A nanobody against the type VII secretion protein YukD

The surface covered by the nanobody combined a helix rich in glutamate, hydrophobic side chains on neighbouring strands, and the N-terminus of the target, the type VII secretion system (Wss) protein YukD from Lewinellaceae. All structures and binding effects described here were computed, not measured.

Target sequence: MSDFLNIVVRVMPGGEQLDVELPRFSTGQEILEGLLSENVAPRQTQQGEPLFYELISKTGNVRIEDHKTLHDLGIHDGETILLVPDLVAGSRIDR

Starting nanobody: QVQLVESGGGLVQPGRSLRLSCAASGYTLSIYDIAWYRQAPGKQRELVASILISGRTFYADSVKGRFTISRDNGKNTVYLQMNSLKPEDTAVYYCNVWIRDYWGQGTQVTVSS

Predicted starting complex, target first:
Amino acid sequence: MSDFLNIVVRVMPGGEQLDVELPRFSTGQEILEGLLSENVAPRQTQQGEPLFYELISKTGNVRIEDHKTLHDLGIHDGETILLVPDLVAGSRIDR
Amino acid sequence: QVQLVESGGGLVQPGRSLRLSCAASGYTLSIYDIAWYRQAPGKQRELVASILISGRTFYADSVKGRFTISRDNGKNTVYLQMNSLKPEDTAVYYCNVWIRDYWGQGTQVTVSS
Repeated sequence: MSDFLNIVVRVMPGGEQLDVELPRFSTGQEILEGLLSENVAPRQTQQGEPLFYELISKTGNVRIEDHKTLHDLGIHDGETILLVPDLVAGSRIDR
Repeated sequence: QVQLVESGGGLVQPGRSLRLSCAASGYTLSIYDIAWYRQAPGKQRELVASILISGRTFYADSVKGRFTISRDNGKNTVYLQMNSLKPEDTAVYYCNVWIRDYWGQGTQVTVSS
């Protein structure tokens, strides 16, 4: 079984779609790091403040936590993942 | 845009080894996820191996146990060590980042008696 899944990443809020092949055993943190290193989304607000993102499985409507893998969450080949900005510093703790 | 240059291909006999190199000037490769791809005549380009920023590595089933991707940060180079080469490994090999705008010329690997 191949290590790789074909995943559609939608960059929110603009909705740009990226077709990527992600390792099934990569973690949410590794996926975020890899995507953001390629500047697919802004890393700072217009005011220069750091801008953070989270990954959400569109099919399962579940957050891909930093330490969980695509395999852990049952994410299948061909699924869509949303890259969603966290515009409020405290938003992670309210979930 | 990150532009990468592949080298190290050649004609070899089955069972032999080759090491491919992936280099960039002016870019630090260790801050990107890097992958090797290959395309044989008449086939779709396929992902062969990847190395993440974390250093973790992943492989297609067809090459597991035979190929090893690695990174030398001191040389700013990513390698693909290909052992136990088979005729079905014959292809043009490319390295790239995940979000790819361009493909280089690649490096031809031919495995034939």

Residues are numbered sequentially along each chain, not by an antibody scheme. At the start, the binder's CDR2 and nearby framework reached from the target's N-terminus to E30 and E33, while CDR3 lay across strand and helix around target V20, L22 and E38. Each trial made one swap in the parent, the best binder so far.

Trial 1. I99E made the nanobody far less likely to bind, by the model. In CDR3, I99 had rested against target L18, V20 and E38, and its backbone had hydrogen-bonded to E38. The variant could not be placed reliably. A carboxylate probably suited neither the hydrophobic neighbours nor the acidic one.

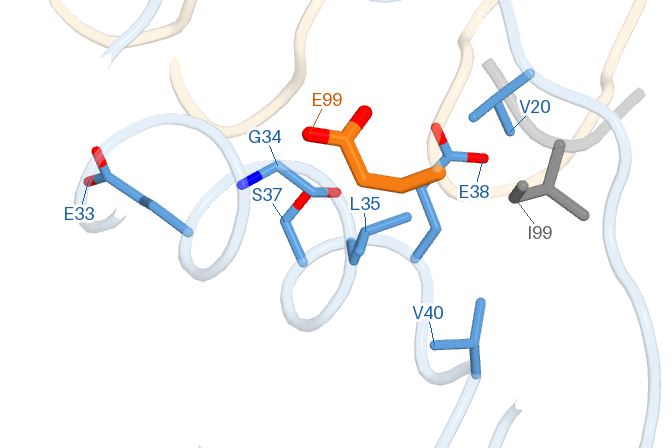
I99E laid onto the parent's pose, with the old side chain gray, the new one orange, and target residues including V20 and E38 blue. Dashes in these pictures mark polar contacts in a single prediction; the discussion ignores those that don't recur across predictions.

Trial 2. F58Y was expected to hurt badly. The CDR2 phenylalanine had sat among target D3, F4, P23 and F25, and with tyrosine no dependable complex emerged. Since only a hydroxyl was added, this largely nonpolar site may have lacked room or a partner for it.

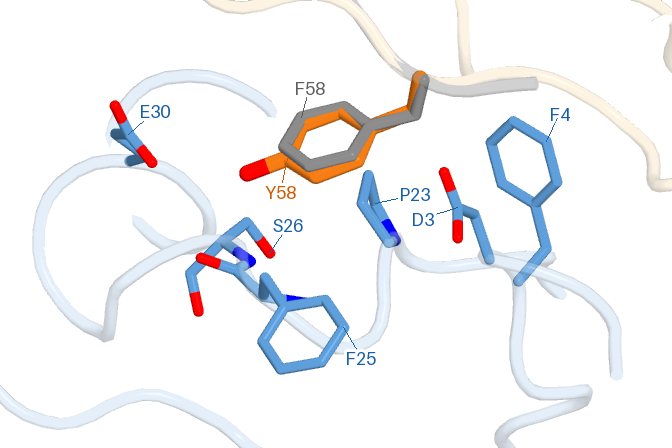
F58Y with target D3, F4, P23 and F25.

Trial 3. With F58H, the model rated binding far less likely. The phenyl ring's contacts with target D3, F4, P23 and F25 again gave way to an uncertain placement. Histidine is smaller than tyrosine, so polarity seemed a better common explanation than bulk.

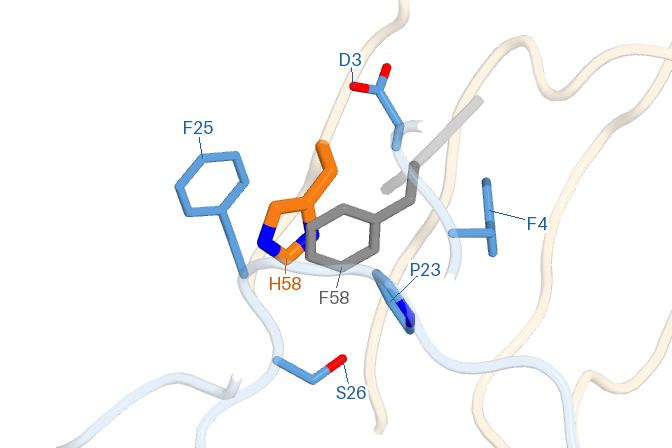
F58H beside target F4, P23 and F25.

Trial 4. I99K left the modelled chance of binding about unchanged, and the parent stayed. Lysine kept only the contact with target L18. Binder W98 lost its backbone hydrogen bond to target E38 but gained contacts with L35 and E38. Those gains, and a positive charge near an acidic surface, may have offset the losses.

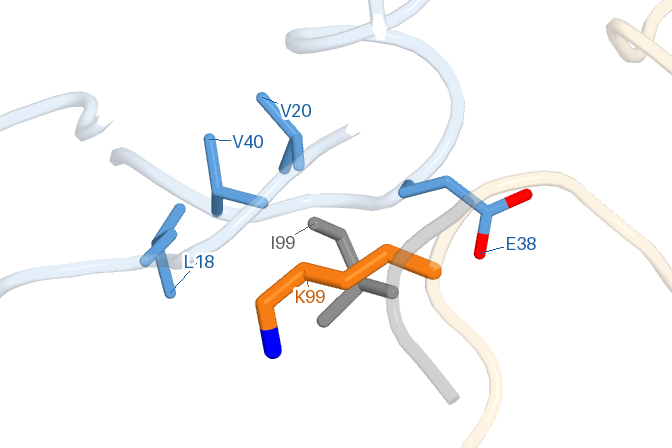
I99K with target L18, V20, E38 and V40.

Trial 5. F58G was expected to hurt. Glycine only grazed target D3 and F4, although binder L52 and R56 picked up contacts with target P23 and F25, respectively. The penalty was milder than with tyrosine or histidine, suggesting that a partly compensated gap cost less than a polar ring.

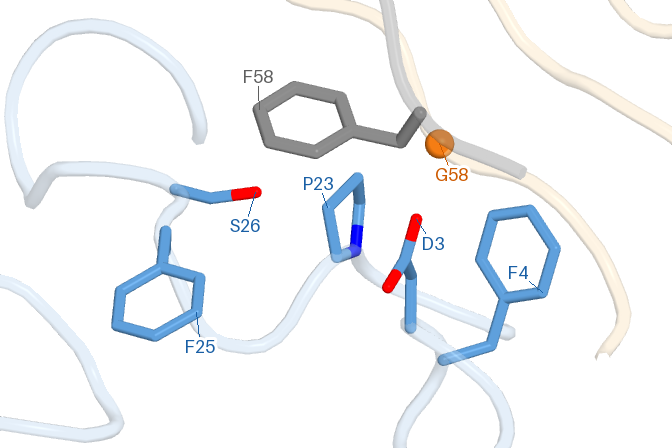
F58G near target D3, F4, P23 and F25.

Trial 6. By the model, I99D was far less likely to bind. Where isoleucine had met target L18, V20 and E38, aspartate gave no trustworthy arrangement. Like glutamate, it probably brought negative charge too close to E38.

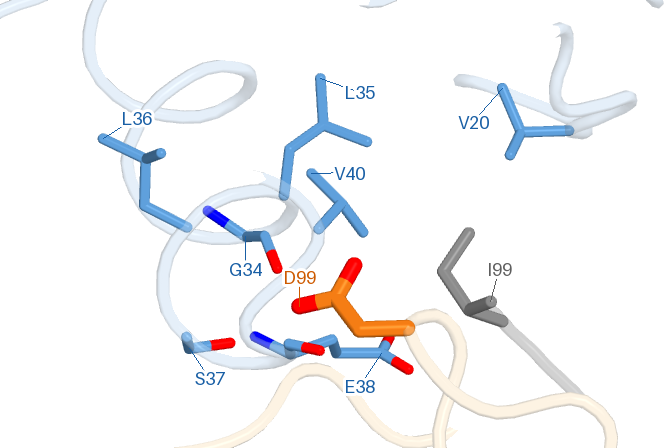
I99D laid onto the parent's pose, with target V20, L35 and E38.

Trial 7. Y32F was expected neither to help nor to hurt, and was not kept. This CDR1 position went from brushing target S37 and E38 to lying against them. Closer contact brought no evident benefit, and the hydroxyl appeared dispensable.

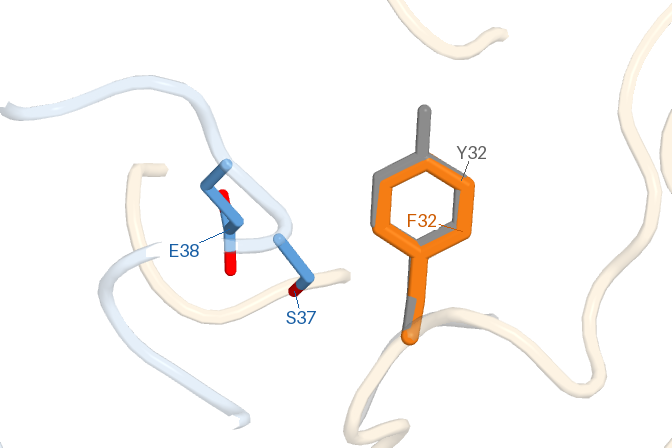
Y32F beside target S37 and E38.

Trial 8. Y59S was about as likely to bind as the parent, by the model, and was not carried forward. Position 59 lost its backbone hydrogen bonds to target D3. Binder S50, F58 and D61 also lost interactions with the target's N-terminal segment, and D61 came near the like-charged D3. These contacts did not explain the neutral result.

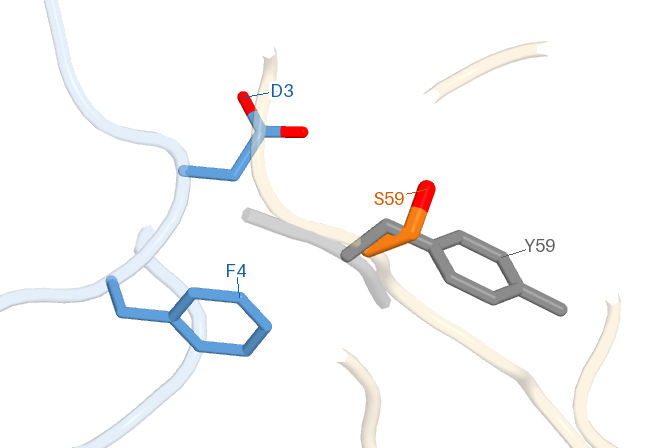
Y59S with target D3 and F4.

Trial 9. W98Y was expected to help, and the variant became the parent. In CDR3, tryptophan had touched target L22, P23 and G34. Tyrosine kept only L22, along with the backbone hydrogen bond to E38. A smaller side chain may have fitted more easily between strand and helix, though the contacts alone did not account for the gain.

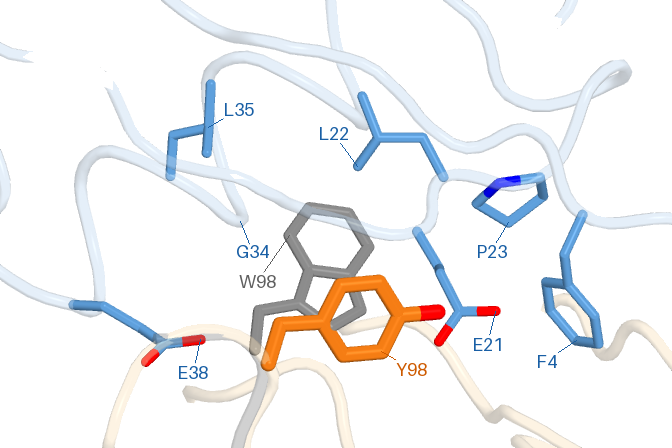
W98Y among target L22, P23, G34 and E38.

Trial 10. R56K made binding far less likely in the model. Lysine preserved this CDR2 position's salt bridge to target E30 and hydrogen bond to the F25 backbone, but no longer packed against E30. Binder Y59 and D61 each lost a hydrogen bond to the target backbone, at D3 and S2. Arginine's broad guanidinium group may have positioned the loop in a way that charge alone could not.

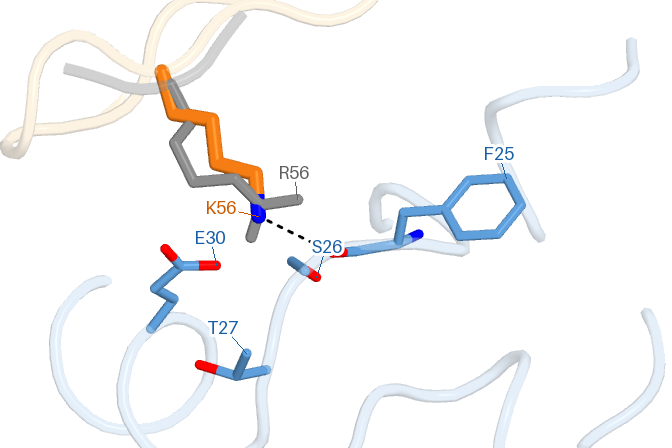
R56K with target F25, S26, T27 and E30.

Trial 11. I99H was expected to hurt. In this parent, I99 touched target V20, E38 and V40. Histidine lost V40, and binder positions 98 and 99 both lost their backbone hydrogen bonds to E38. Binder Y98 traded target L22 for P23. A new salt bridge from binder R100 to target E38 apparently did not compensate.

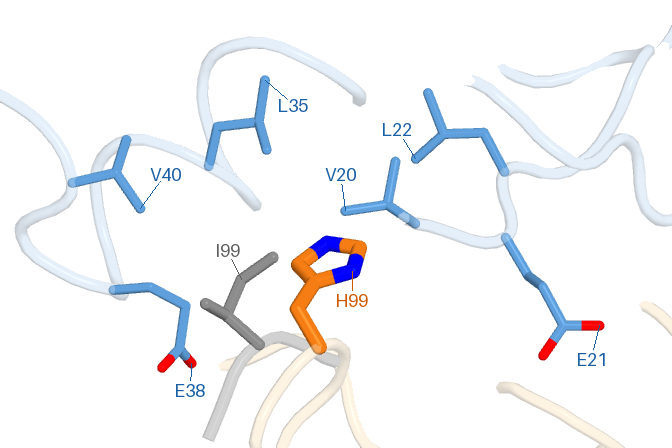
I99H near target V20, L22, E38 and V40.

Trial 12. The model judged I99Y less likely to bind. The ring reached target L22 and L35 while giving up V40. Binder Y98 gained a hydrogen bond to the target E21 backbone, and binder R100 paired with target E38. As with histidine, both backbone bonds to E38 disappeared, suggesting that a ring here displaced the loop.

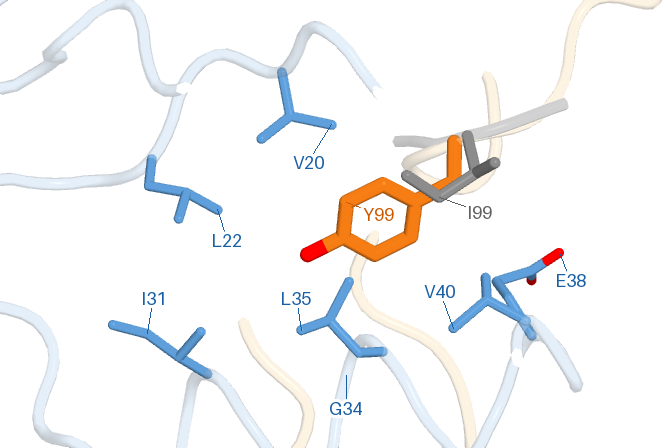
I99Y among target V20, L22, L35 and E38.

Trial 13. D33G was expected to hurt severely. Binder D33, in CDR1, had only skimmed target E30 and G34, yet the variant had no reliable placement. Direct contacts offered little explanation; glycine may have loosened the binder's local structure.

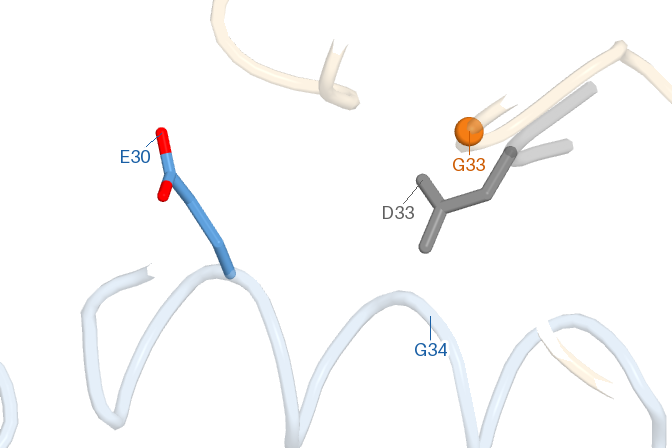
D33G with target E30 and G34.

Trial 14. I99D, now tried alongside Y98, again left the nanobody far less likely to bind, by the model. Isoleucine's contacts with target V20, E38 and V40 gave way to an unresolved complex. The apparent intolerance of an acid here held with either aromatic neighbour.

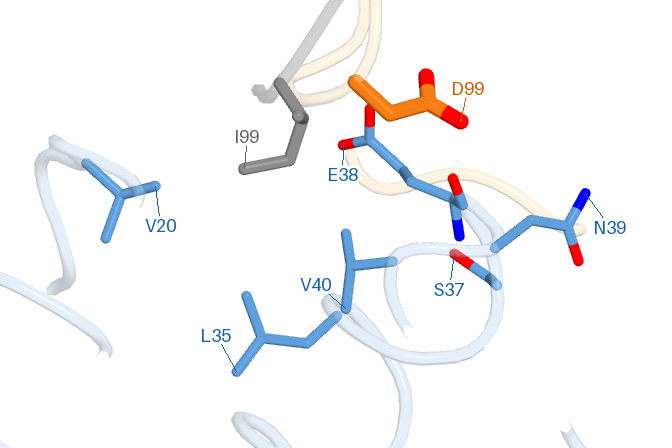
I99D laid onto the parent's pose, with target V20, E38 and V40.

Trial 15. L52T was expected to hurt greatly. The CDR2 leucine had pressed against target E30, which threonine hardly reached. Binder S54 lost both its hydrogen bond and its packing with E30, and binder F58 lost contact with target D3. The shorter, branched side chain probably gave the surrounding loop less support.

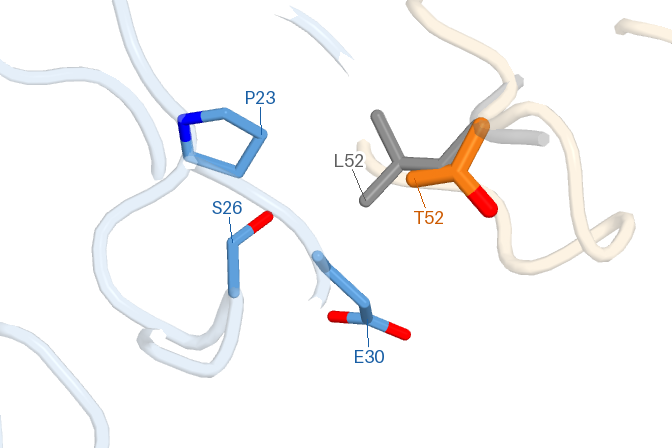
L52T beside target P23, S26 and E30.

Trial 16. Y98K made the nanobody more likely to bind, by the model, and was kept. Lysine retained the contact with target L22 and the backbone hydrogen bond to E38, and added V20, G34 and L35. Binder I99 exchanged target V20 for L18. Lysine's flexible hydrocarbon stem plausibly followed this nonpolar patch better than a ring did. Its charge may have suited the acidic surroundings, although it formed no salt bridge.

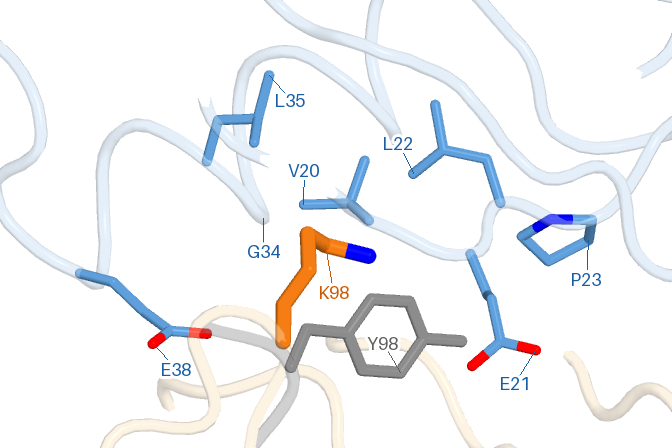
Y98K among target V20, L22, G34, L35 and E38.

The best design came from trial 16 and differed from the start only by W98K, reached by way of tyrosine. By the model, it was far more likely to bind than the starting nanobody, and its interface was predicted with confidence.

Final nanobody: QVQLVESGGGLVQPGRSLRLSCAASGYTLSIYDIAWYRQAPGKQRELVASILISGRTFYADSVKGRFTISRDNGKNTVYLQMNSLKPEDTAVYYCNVKIRDYWGQGTQVTVSS

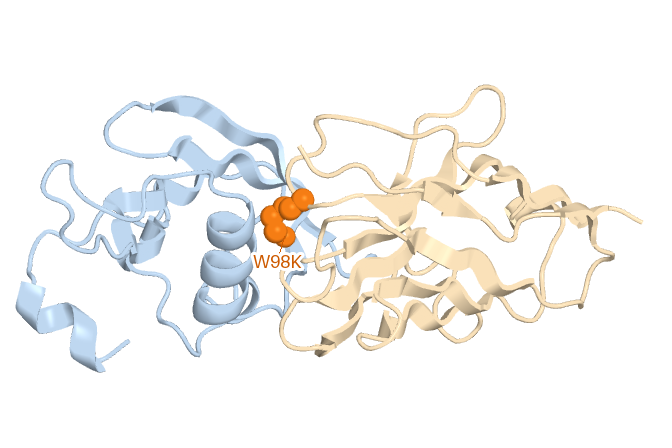
The final complex, with the target pale blue, the binder pale orange and the changed side chain, K98, as orange spheres.

Against this target, the predictions favored a binder that held on through both CDR3 and CDR2. In CDR3, position 98 did best with a long, flexible lysine lying over target V20, L22, G34 and L35. Position 99 suited isoleucine, with both binder residues hydrogen-bonding through their backbones to target E38. Lysine at 99 was tolerated beside W98, but acids there were strongly disfavored, and rings also fared worse.

In CDR2, the predictions favored a nonpolar phenyl ring at 58 against target F4, P23 and F25, with leucine at 52 and arginine at 56 gathered around target E30. They argued against polar rings or glycine at 58, threonine at 52, even lysine at 56, and glycine at CDR1 position 33. Binder positions 32 and 59 each tolerated the one swap tried, without a predicted gain.